The target is a bacterial HPt domain-containing protein: MLKGPPSESGRFRKRKPASDTGNKIRPINFERAITVFDGDETFLRKLLKDFLKNAEGQIQNIRQGISDKNPEIVWREAHSVKGSAMNLTANNLSDLAFELEKIGKSGILEGSAEVLEKLETAFYCLKTYVKDKFEEPKKRGADHENPDCR

The starting nanobody, numbered sequentially along the chain, is: QVQLVESGGSLVQPGGSLRLSCAASGRTEDIERQGWFRQAPGKEREFVAAILVFGDLTNYADSAKGRFTLSRDNTKNTVYLQMNSLKPDDTAVYYCAASAGGRSLRKPGGLDYWGQGTQVTVSS

This is the structural model for those sequences.
Amino acid sequence: MLKGPPSESGRFRKRKPASDTGNKIRPINFERAITVFDGDETFLRKLLKDFLKNAEGQIQNIRQGISDKNPEIVWREAHSVKGSAMNLTANNLSDLAFELEKIGKSGILEGSAEVLEKLETAFYCLKTYVKDKFEEPKKRGADHENPDCR
Amino acid sequence: QVQLVESGGSLVQPGGSLRLSCAASGRTEDIERQGWFRQAPGKEREFVAAILVFGDLTNYADSAKGRFTLSRDNTKNTVYLQMNSLKPDDTAVYYCAASAGGRSLRKPGGLDYWGQGTQVTVSS
Repeated sequence: MLKGPPSESGRFRKRKPASDTGNKIRPINFERAITVFDGDETFLRKLLKDFLKNAEGQIQNIRQGISDKNPEIVWREAHSVKGSAMNLTANNLSDLAFELEKIGKSGILEGSAEVLEKLETAFYCLKTYVKDKFEEPKKRGADHENPDCR
Repeated sequence: QVQLVESGGSLVQPGGSLRLSCAASGRTEDIERQGWFRQAPGKEREFVAAILVFGDLTNYADSAKGRFTLSRDNTKNTVYLQMNSLKPDDTAVYYCAASAGGRSLRKPGGLDYWGQGTQVTVSS
């Protein structure tokens, strides 16, 4: 007799820490991202292109929201960036967006400028990494070409 | 805590159409992916279609392309599967599923939340 869906025991897991070296964090794990889309690289490339364009504007909106002391704009935009980045296995970017979301939802923007700076750096690293990966594929171990990303 | 409720399953003749609905409730702000799987008697559950909530991008199984359309109503946290040109092979229990992302979109093990299923029967 068929059982219902293969729902697990309902326990949510935190995102597993990257098993990368302790010195550098890759902006995205392409092998895992492609697995999420069952090998559909064309769809992944389209999603990445759309994401990078949209996220750049969203990060600008977060910057403006902090400048305008508008916590609602900050958490709404950060929430969107978090979700999109998670879909793409851009976990560092997603974690930083989540920090900004939490700050915005608290209504108190102390510390947000520091997290935004980290988010902007992570976004730049992701954008550069994606360009390098698609325009001239490189091994993941090409460390001397990676930006100073954390 | 997300609850998914399917509706719209019915008996239809070959060539007919159905529209399935999947309403999400609870902590829906964490849902990043929502879609449909189906399971025919004696077969494994298989992917039908899914939508990525941000960006509203859709992905379809080959068996669904051109016949099924997935759409989302953001104001109701509801996903619809419009099924046209139905065939006897489409007979199955259709399950709505959702997750917070970061796992396979097209395999059951990658989805955190599941509905109870709605029966679709295509028979002459």

Nothing here was measured in the lab, and all structures and effects on binding are computational predictions.

The first variant combines Arg33→Leu in CDR1 with Asp112→Asn in CDR3, and it ranks worse than its parent, the starting design. Arg33 hydrogen-bonds to the target's Asn87, including its backbone, while Asp112 only brushes the target's Ser7 and Glu8. The variant cannot be placed on the target with confidence, so there are no new contacts to compare and neither swap can be singled out.

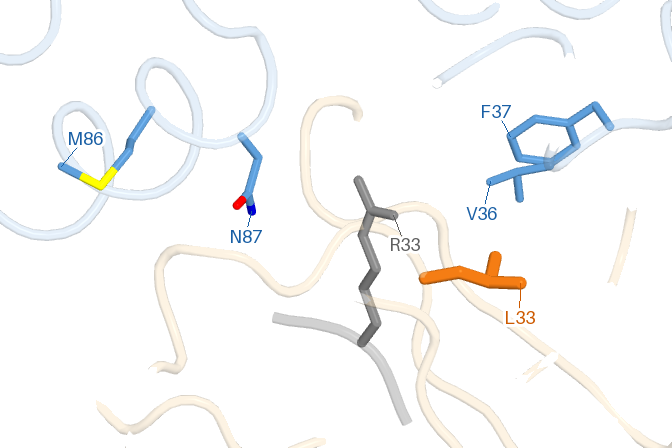
Arg33→Leu near the target's Val36, Phe37, Met86 and Asn87, with the old side chain gray, the new one orange and target residues blue. Only one of the repeated predictions is pictured each time, with dashes for its possible hydrogen bonds; the text goes by what most predictions agree on, which may be fewer bonds.

Arg33→Leu alone is predicted to be deleterious, and again the binding mode is uncertain. This swap is therefore enough to do harm. Leucine's side chain cannot donate hydrogen bonds, which suggests that the arginine's hold on the target's Asn87 helps fix the nanobody in place.

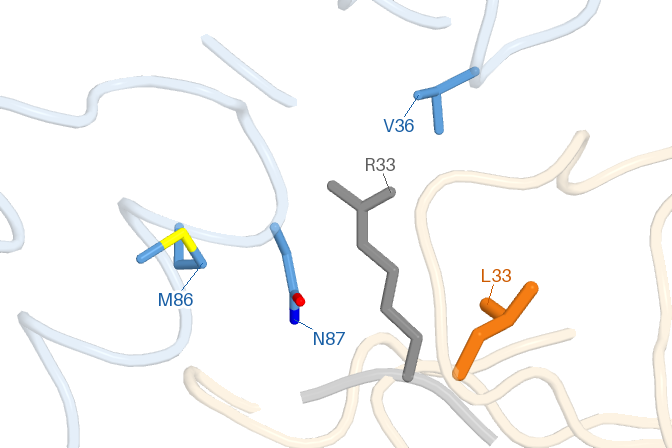
Arg33→Leu beside the target's Val36, Met86 and Asn87.

Pairing Gly55→Ser with Thr58→Ala in CDR2 gives a large predicted gain. Gly55 has no consistent contact, whereas Ser55 rests against the target's Asp50. Position 58 just grazes the target's Phe43 with either side chain. The nanobody also repositions: its Phe54 gains a backbone hydrogen bond to the target's Asn54, its Asn59 bonds to the target's Asp40, and its Leu52 leaves the target's Phe37.

Replacing glycine can restrict a loop's shape, so the benefit may come from how CDR2 sits as a whole, but neither swap is tested separately. Both carry forward in the new parent.

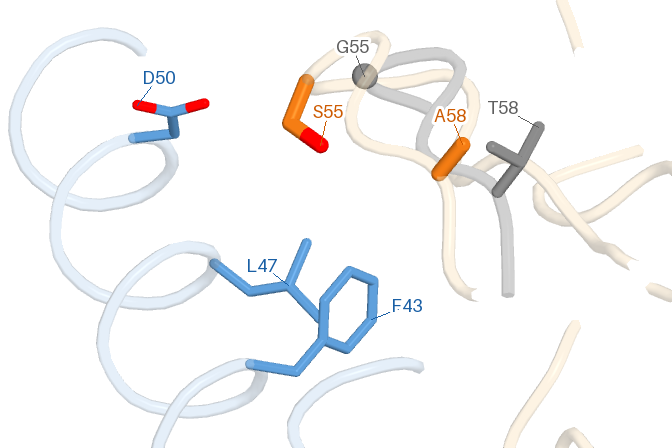
Gly55→Ser and Thr58→Ala with the target's Phe43, Leu47 and Asp50.

Glu32→Asn in CDR1 ranks better. In the parent, the glutamate simply lies against the target's Gly83. The asparagine nestles against the target's Asn87 and hydrogen-bonds to it through both side chain and backbone. A short, neutral amide can donate as well as accept hydrogen bonds, which plausibly suits this spot.

The pose adjusts too. The binder's Asp30 forms a salt bridge with the target's Lys82, Leu52 returns to Phe37, and Phe54 trades the target's Leu47, Phe51 and Asn54 for His79. This variant becomes the parent.

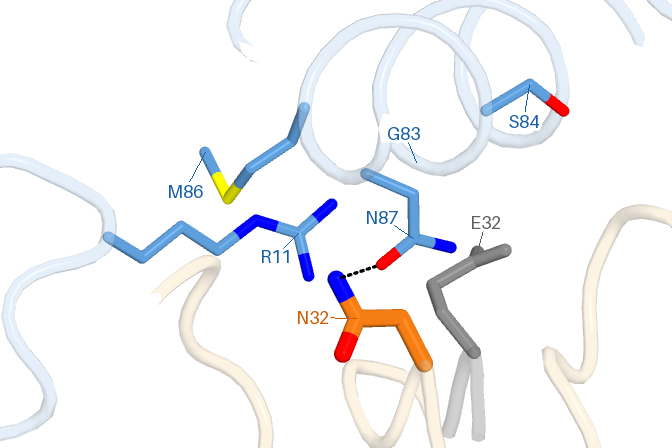
Glu32→Asn among the target's Gly83, Ser84, Met86 and Asn87.

Gly102→Glu in CDR3 is predicted to be neutral. The glycine skims the target's Val36 and Met86, and the glutamate makes fuller contact with Met86. It gains no salt bridge or hydrogen bond, and the extra contact brings no evident benefit, so the parent keeps Gly102.

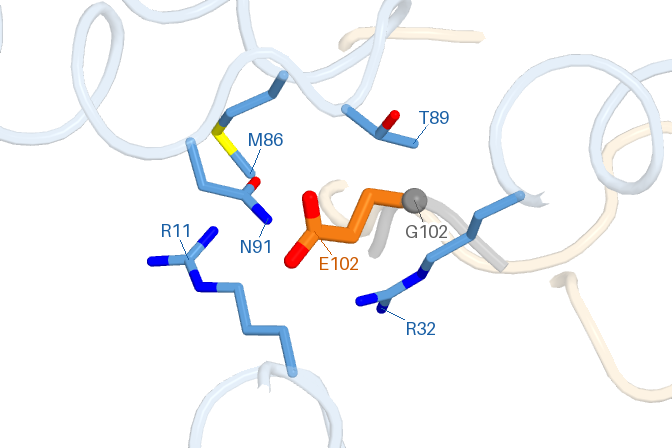
Gly102→Glu near the target's Arg11, Arg32, Met86, Thr89 and Asn91.

Leu105→Tyr, also in CDR3, comes out as a predicted loss. Leu105 sits against the target's Phe37 and makes a backbone-to-backbone hydrogen bond with its Val36. Tyrosine keeps the Phe37 contact but loses that bond. The binder's Arg106 also comes off Phe37, and Asn32 loses its backbone bond to Asn87. The larger ring probably keeps the loop from seating as closely.

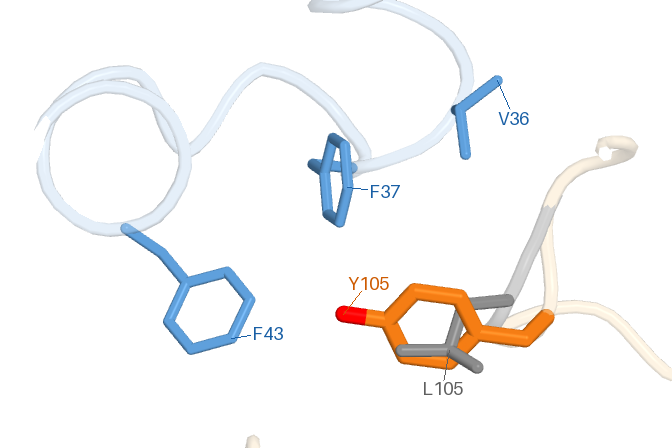
Leu105→Tyr by the target's Val36, Phe37 and Phe43, with the old binder overlaid on the new pose.

In CDR2, Leu57→Asp is predicted to be harmful. The leucine lies across the target's Phe43, Lys46, Leu47 and Asp50. Aspartate still touches Phe43 and Leu47 and even forms a salt bridge with Lys46, but it puts a negative charge close to Asp50. The binder's Arg106 loses Phe37 as well. The salt bridge apparently cannot pay for that repulsion and for setting a carboxylate on a greasy patch.

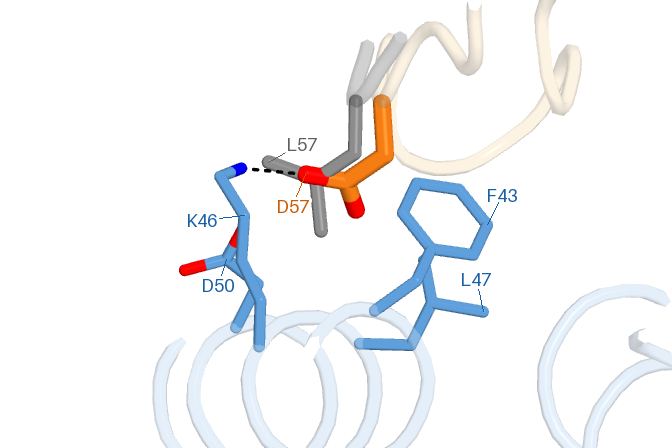
Leu57→Asp against the target's Phe43, Lys46, Leu47 and Asp50.

Asp30→Trp in CDR1 ranks worse. The salt bridge to the target's Lys82 goes, the tryptophan leans on Pro5 near the target's N-terminus, and the pose moves. A bulky ring on that proline seems a poor substitute, though the lost charge pair and the added size cannot be separated here.

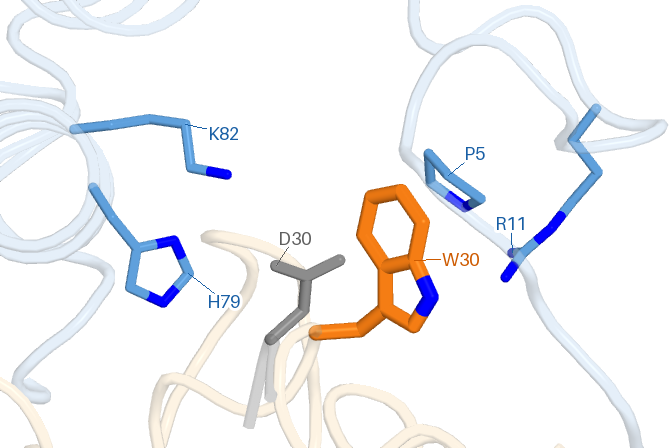
Asp30→Trp with the target's Pro5, Arg11, His79 and Lys82.

Arg27→Gly in CDR1 is predicted to be harmless, with no gain either. Neither residue keeps a consistent contact with the target, which fits the result even though the pose changes. The parent retains Arg27.

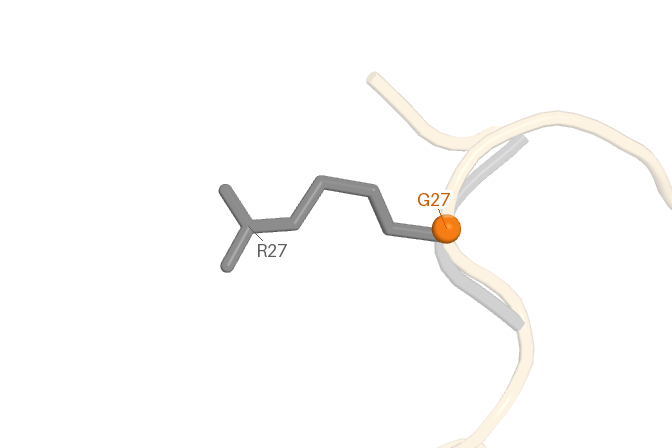
Arg27→Gly, with the old binder overlaid on the new pose and no target residue close enough to draw.

Together, Arg27→Ser and Asn32→Tyr are predicted to be deleterious. Position 27 again stays clear of the target. Tyr32 lies on the target's Gly83 and Met86 but gives up the asparagine's hydrogen bonds to Asn87. Since position 27 tolerates glycine, the tyrosine is the likelier cause, although no variant isolates it.

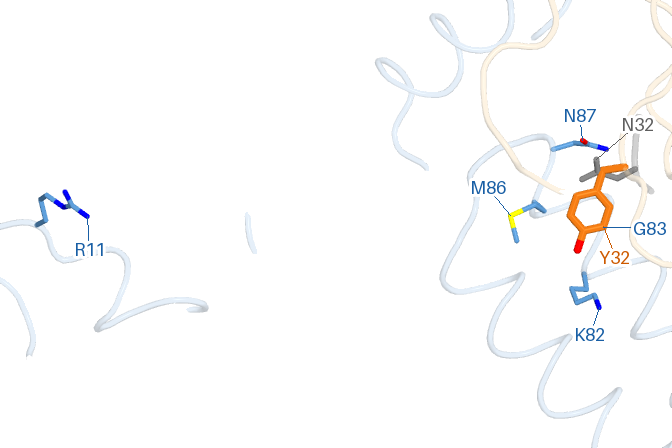
Asn32→Tyr near the target's Lys82, Gly83, Met86 and Asn87.

Leu52→Tyr in CDR2 brings a large predicted loss. Both side chains touch the target's Phe37, Phe43, Leu47 and Asn87, so the explanation seems to lie in what moves around them. The nanobody shifts, its Asn32 loses its hydrogen bonds to Asn87, and its Asp30 separates from Lys82. New contacts from Asn32 to Gly83 and from Phe54 to the target's Leu47 and Phe51 do not compensate. The site likely fits leucine's shape closely, so a larger side chain displaces its neighbors.

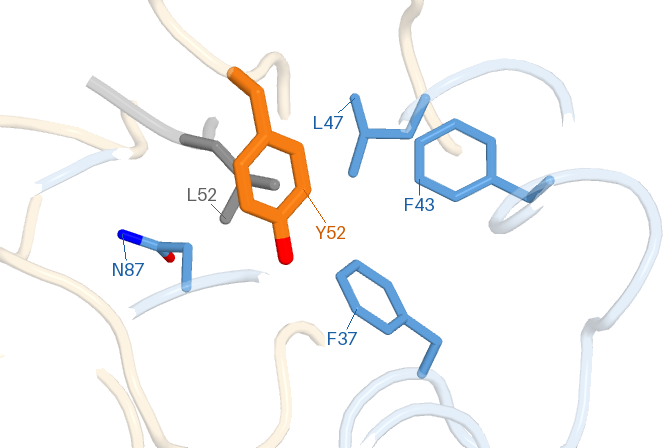
Leu52→Tyr among the target's Phe37, Phe43, Leu47 and Asn87.

Glu29→Leu in CDR1 is predicted to be beneficial. The glutamate's only contribution is a backbone hydrogen bond to the target's His79. Leucine keeps that bond and adds side-chain contact with Trp75 and His79, whose rings plausibly make better partners for a hydrocarbon than for a carboxylate.

Nearby, the binder's Asn32 settles against Gly83 and bonds to its backbone, keeping its side-chain bond to Asn87 but losing its other contacts there. The Asp30 salt bridge to Lys82 disappears, so it is evidently dispensable in this setting. Leu29 joins the parent.

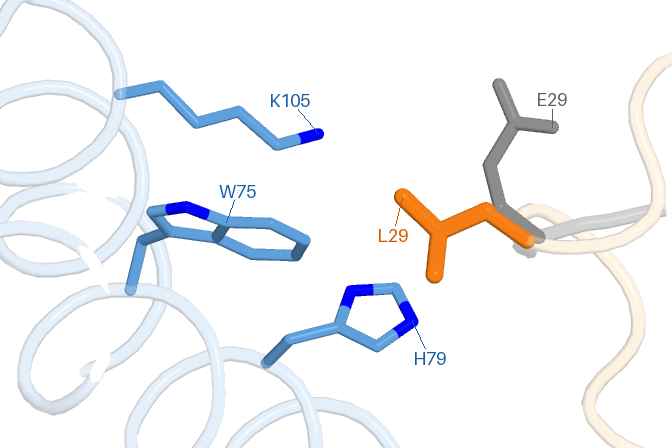
Glu29→Leu with the target's Trp75, His79 and Lys105.

The combination of Leu52→Ile in CDR2 and Gly101→Ile in CDR3 ranks worse. Ile52 keeps the target's Phe43 and Leu47 but no longer reaches Phe37 or Asn87. Ile101 presses on the target's Met86, which the glycine hardly meets. As the pose shifts, the binder's Asn32 loses its hydrogen bonds to Gly83 and Asn87, Phe54 moves from His79 to Leu47 and Phe51, and Asp30 bonds to His79. This variant alone cannot say which swap is responsible.

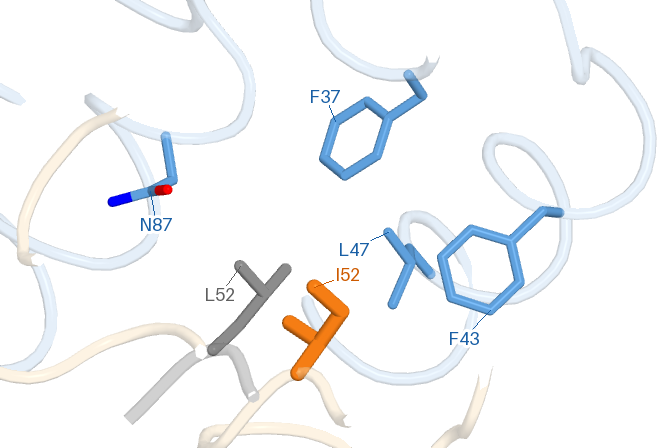
Leu52→Ile surrounded by the target's Phe37, Phe43, Leu47 and Asn87.

By itself, Gly101→Ile is predicted to be harmful. It adds the contact with the target's Met86, and the binder's Ser104 gains a hydrogen bond to the target's Asp38. However, Asn32 no longer rests on Gly83, and Arg106 comes off Phe37. The loop may need glycine's small size or backbone freedom here.

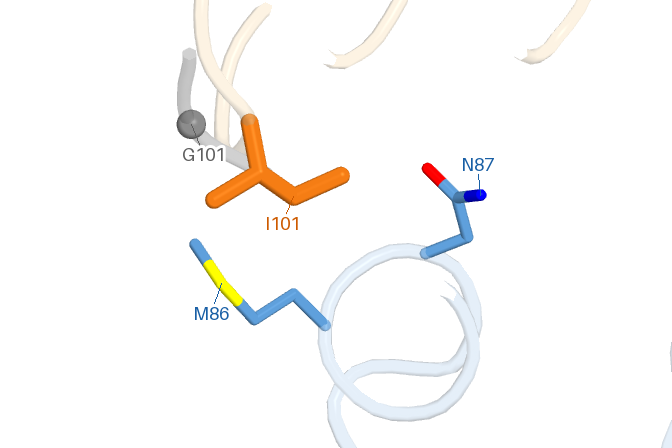
Gly101→Ile next to the target's Met86 and Asn87.

Next door, Ala100→Gly ranks about level with the parent. Both residues make only glancing contact with the target's Met86, so the methyl group seems to contribute little. Ala100 stays.

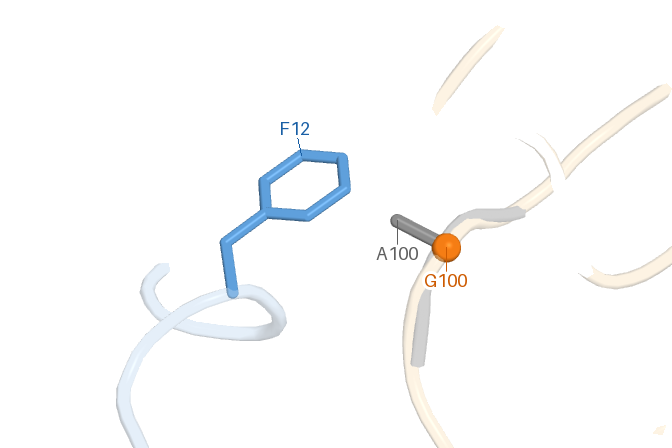
Ala100→Gly and the target's Phe12, with the old binder overlaid on the new pose.

Leu52→Ile on its own is a predicted loss, so each half of the earlier pair is unfavorable separately. Isoleucine again misses the target's Phe37 and Asn87. The binder's Asn32 exchanges its bonds to Gly83 and Asn87 for one from its own backbone to Asn87, and Phe54 leaves His79 for Leu47 and Asp50. Isoleucine matches leucine in size but branches closer to the backbone. Taken with the tyrosine result, this suggests that shape matters here as well as hydrophobicity.

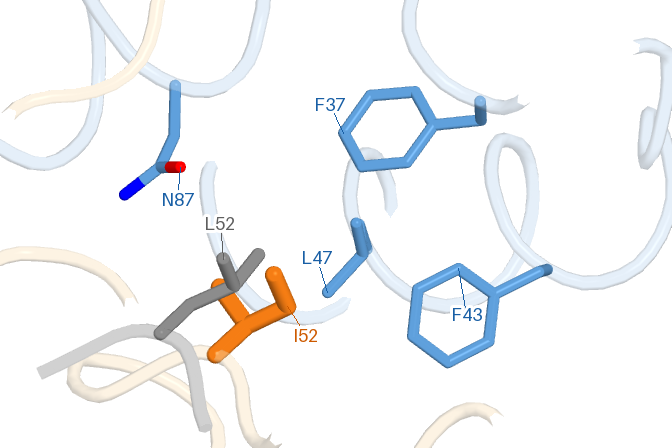
Leu52→Ile with the target's Phe37, Phe43, Leu47 and Asn87.

The best design overall carries Glu29→Leu, Glu32→Asn, Gly55→Ser and Thr58→Ala. It ranks far better than the start and has a confidently predicted interface: QVQLVESGGSLVQPGGSLRLSCAASGRTLDINRQGWFRQAPGKEREFVAAILVFSDLANYADSAKGRFTLSRDNTKNTVYLQMNSLKPDDTAVYYCAASAGGRSLRKPGGLDYWGQGTQVTVSS

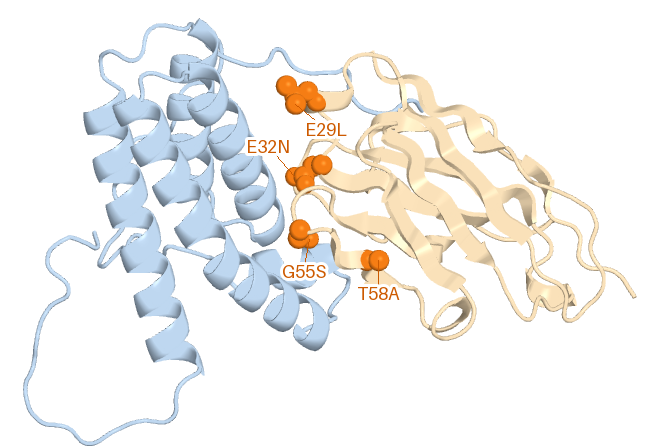
The whole final complex, with the target pale blue, the binder pale orange and side chains that differ from the start as orange spheres.

Against this target, the predictions favor leucines on the helical hydrophobic surfaces. The binder's Leu52 and Leu57 cover the patch formed by Phe37, Phe43 and Leu47, Leu105 meets Phe37 while bonding to the Val36 backbone, and Leu29 lies on Trp75 and His79. Around the target's Gly83 and Asn87 they favor hydrogen-bonding side chains, namely Asn32 and Arg33. The binder's Phe54 rests on His79, Ser80 and Gly83, while Asn59 bonds to Asp40 and Lys107 pairs with Asp38, though these three positions are untested. Ser55 and Ala58 are best kept as a pair.

The predictions disfavor tyrosine at binder positions 52 and 105 and probably 32, isoleucine at 52 and 101, leucine at 33, tryptophan at 30, and an acid at 57 beside the target's Asp50. Positions 27, 100 and 102 tolerate the single swaps tried, and extra contact with the target's Met86 brings no predicted reward.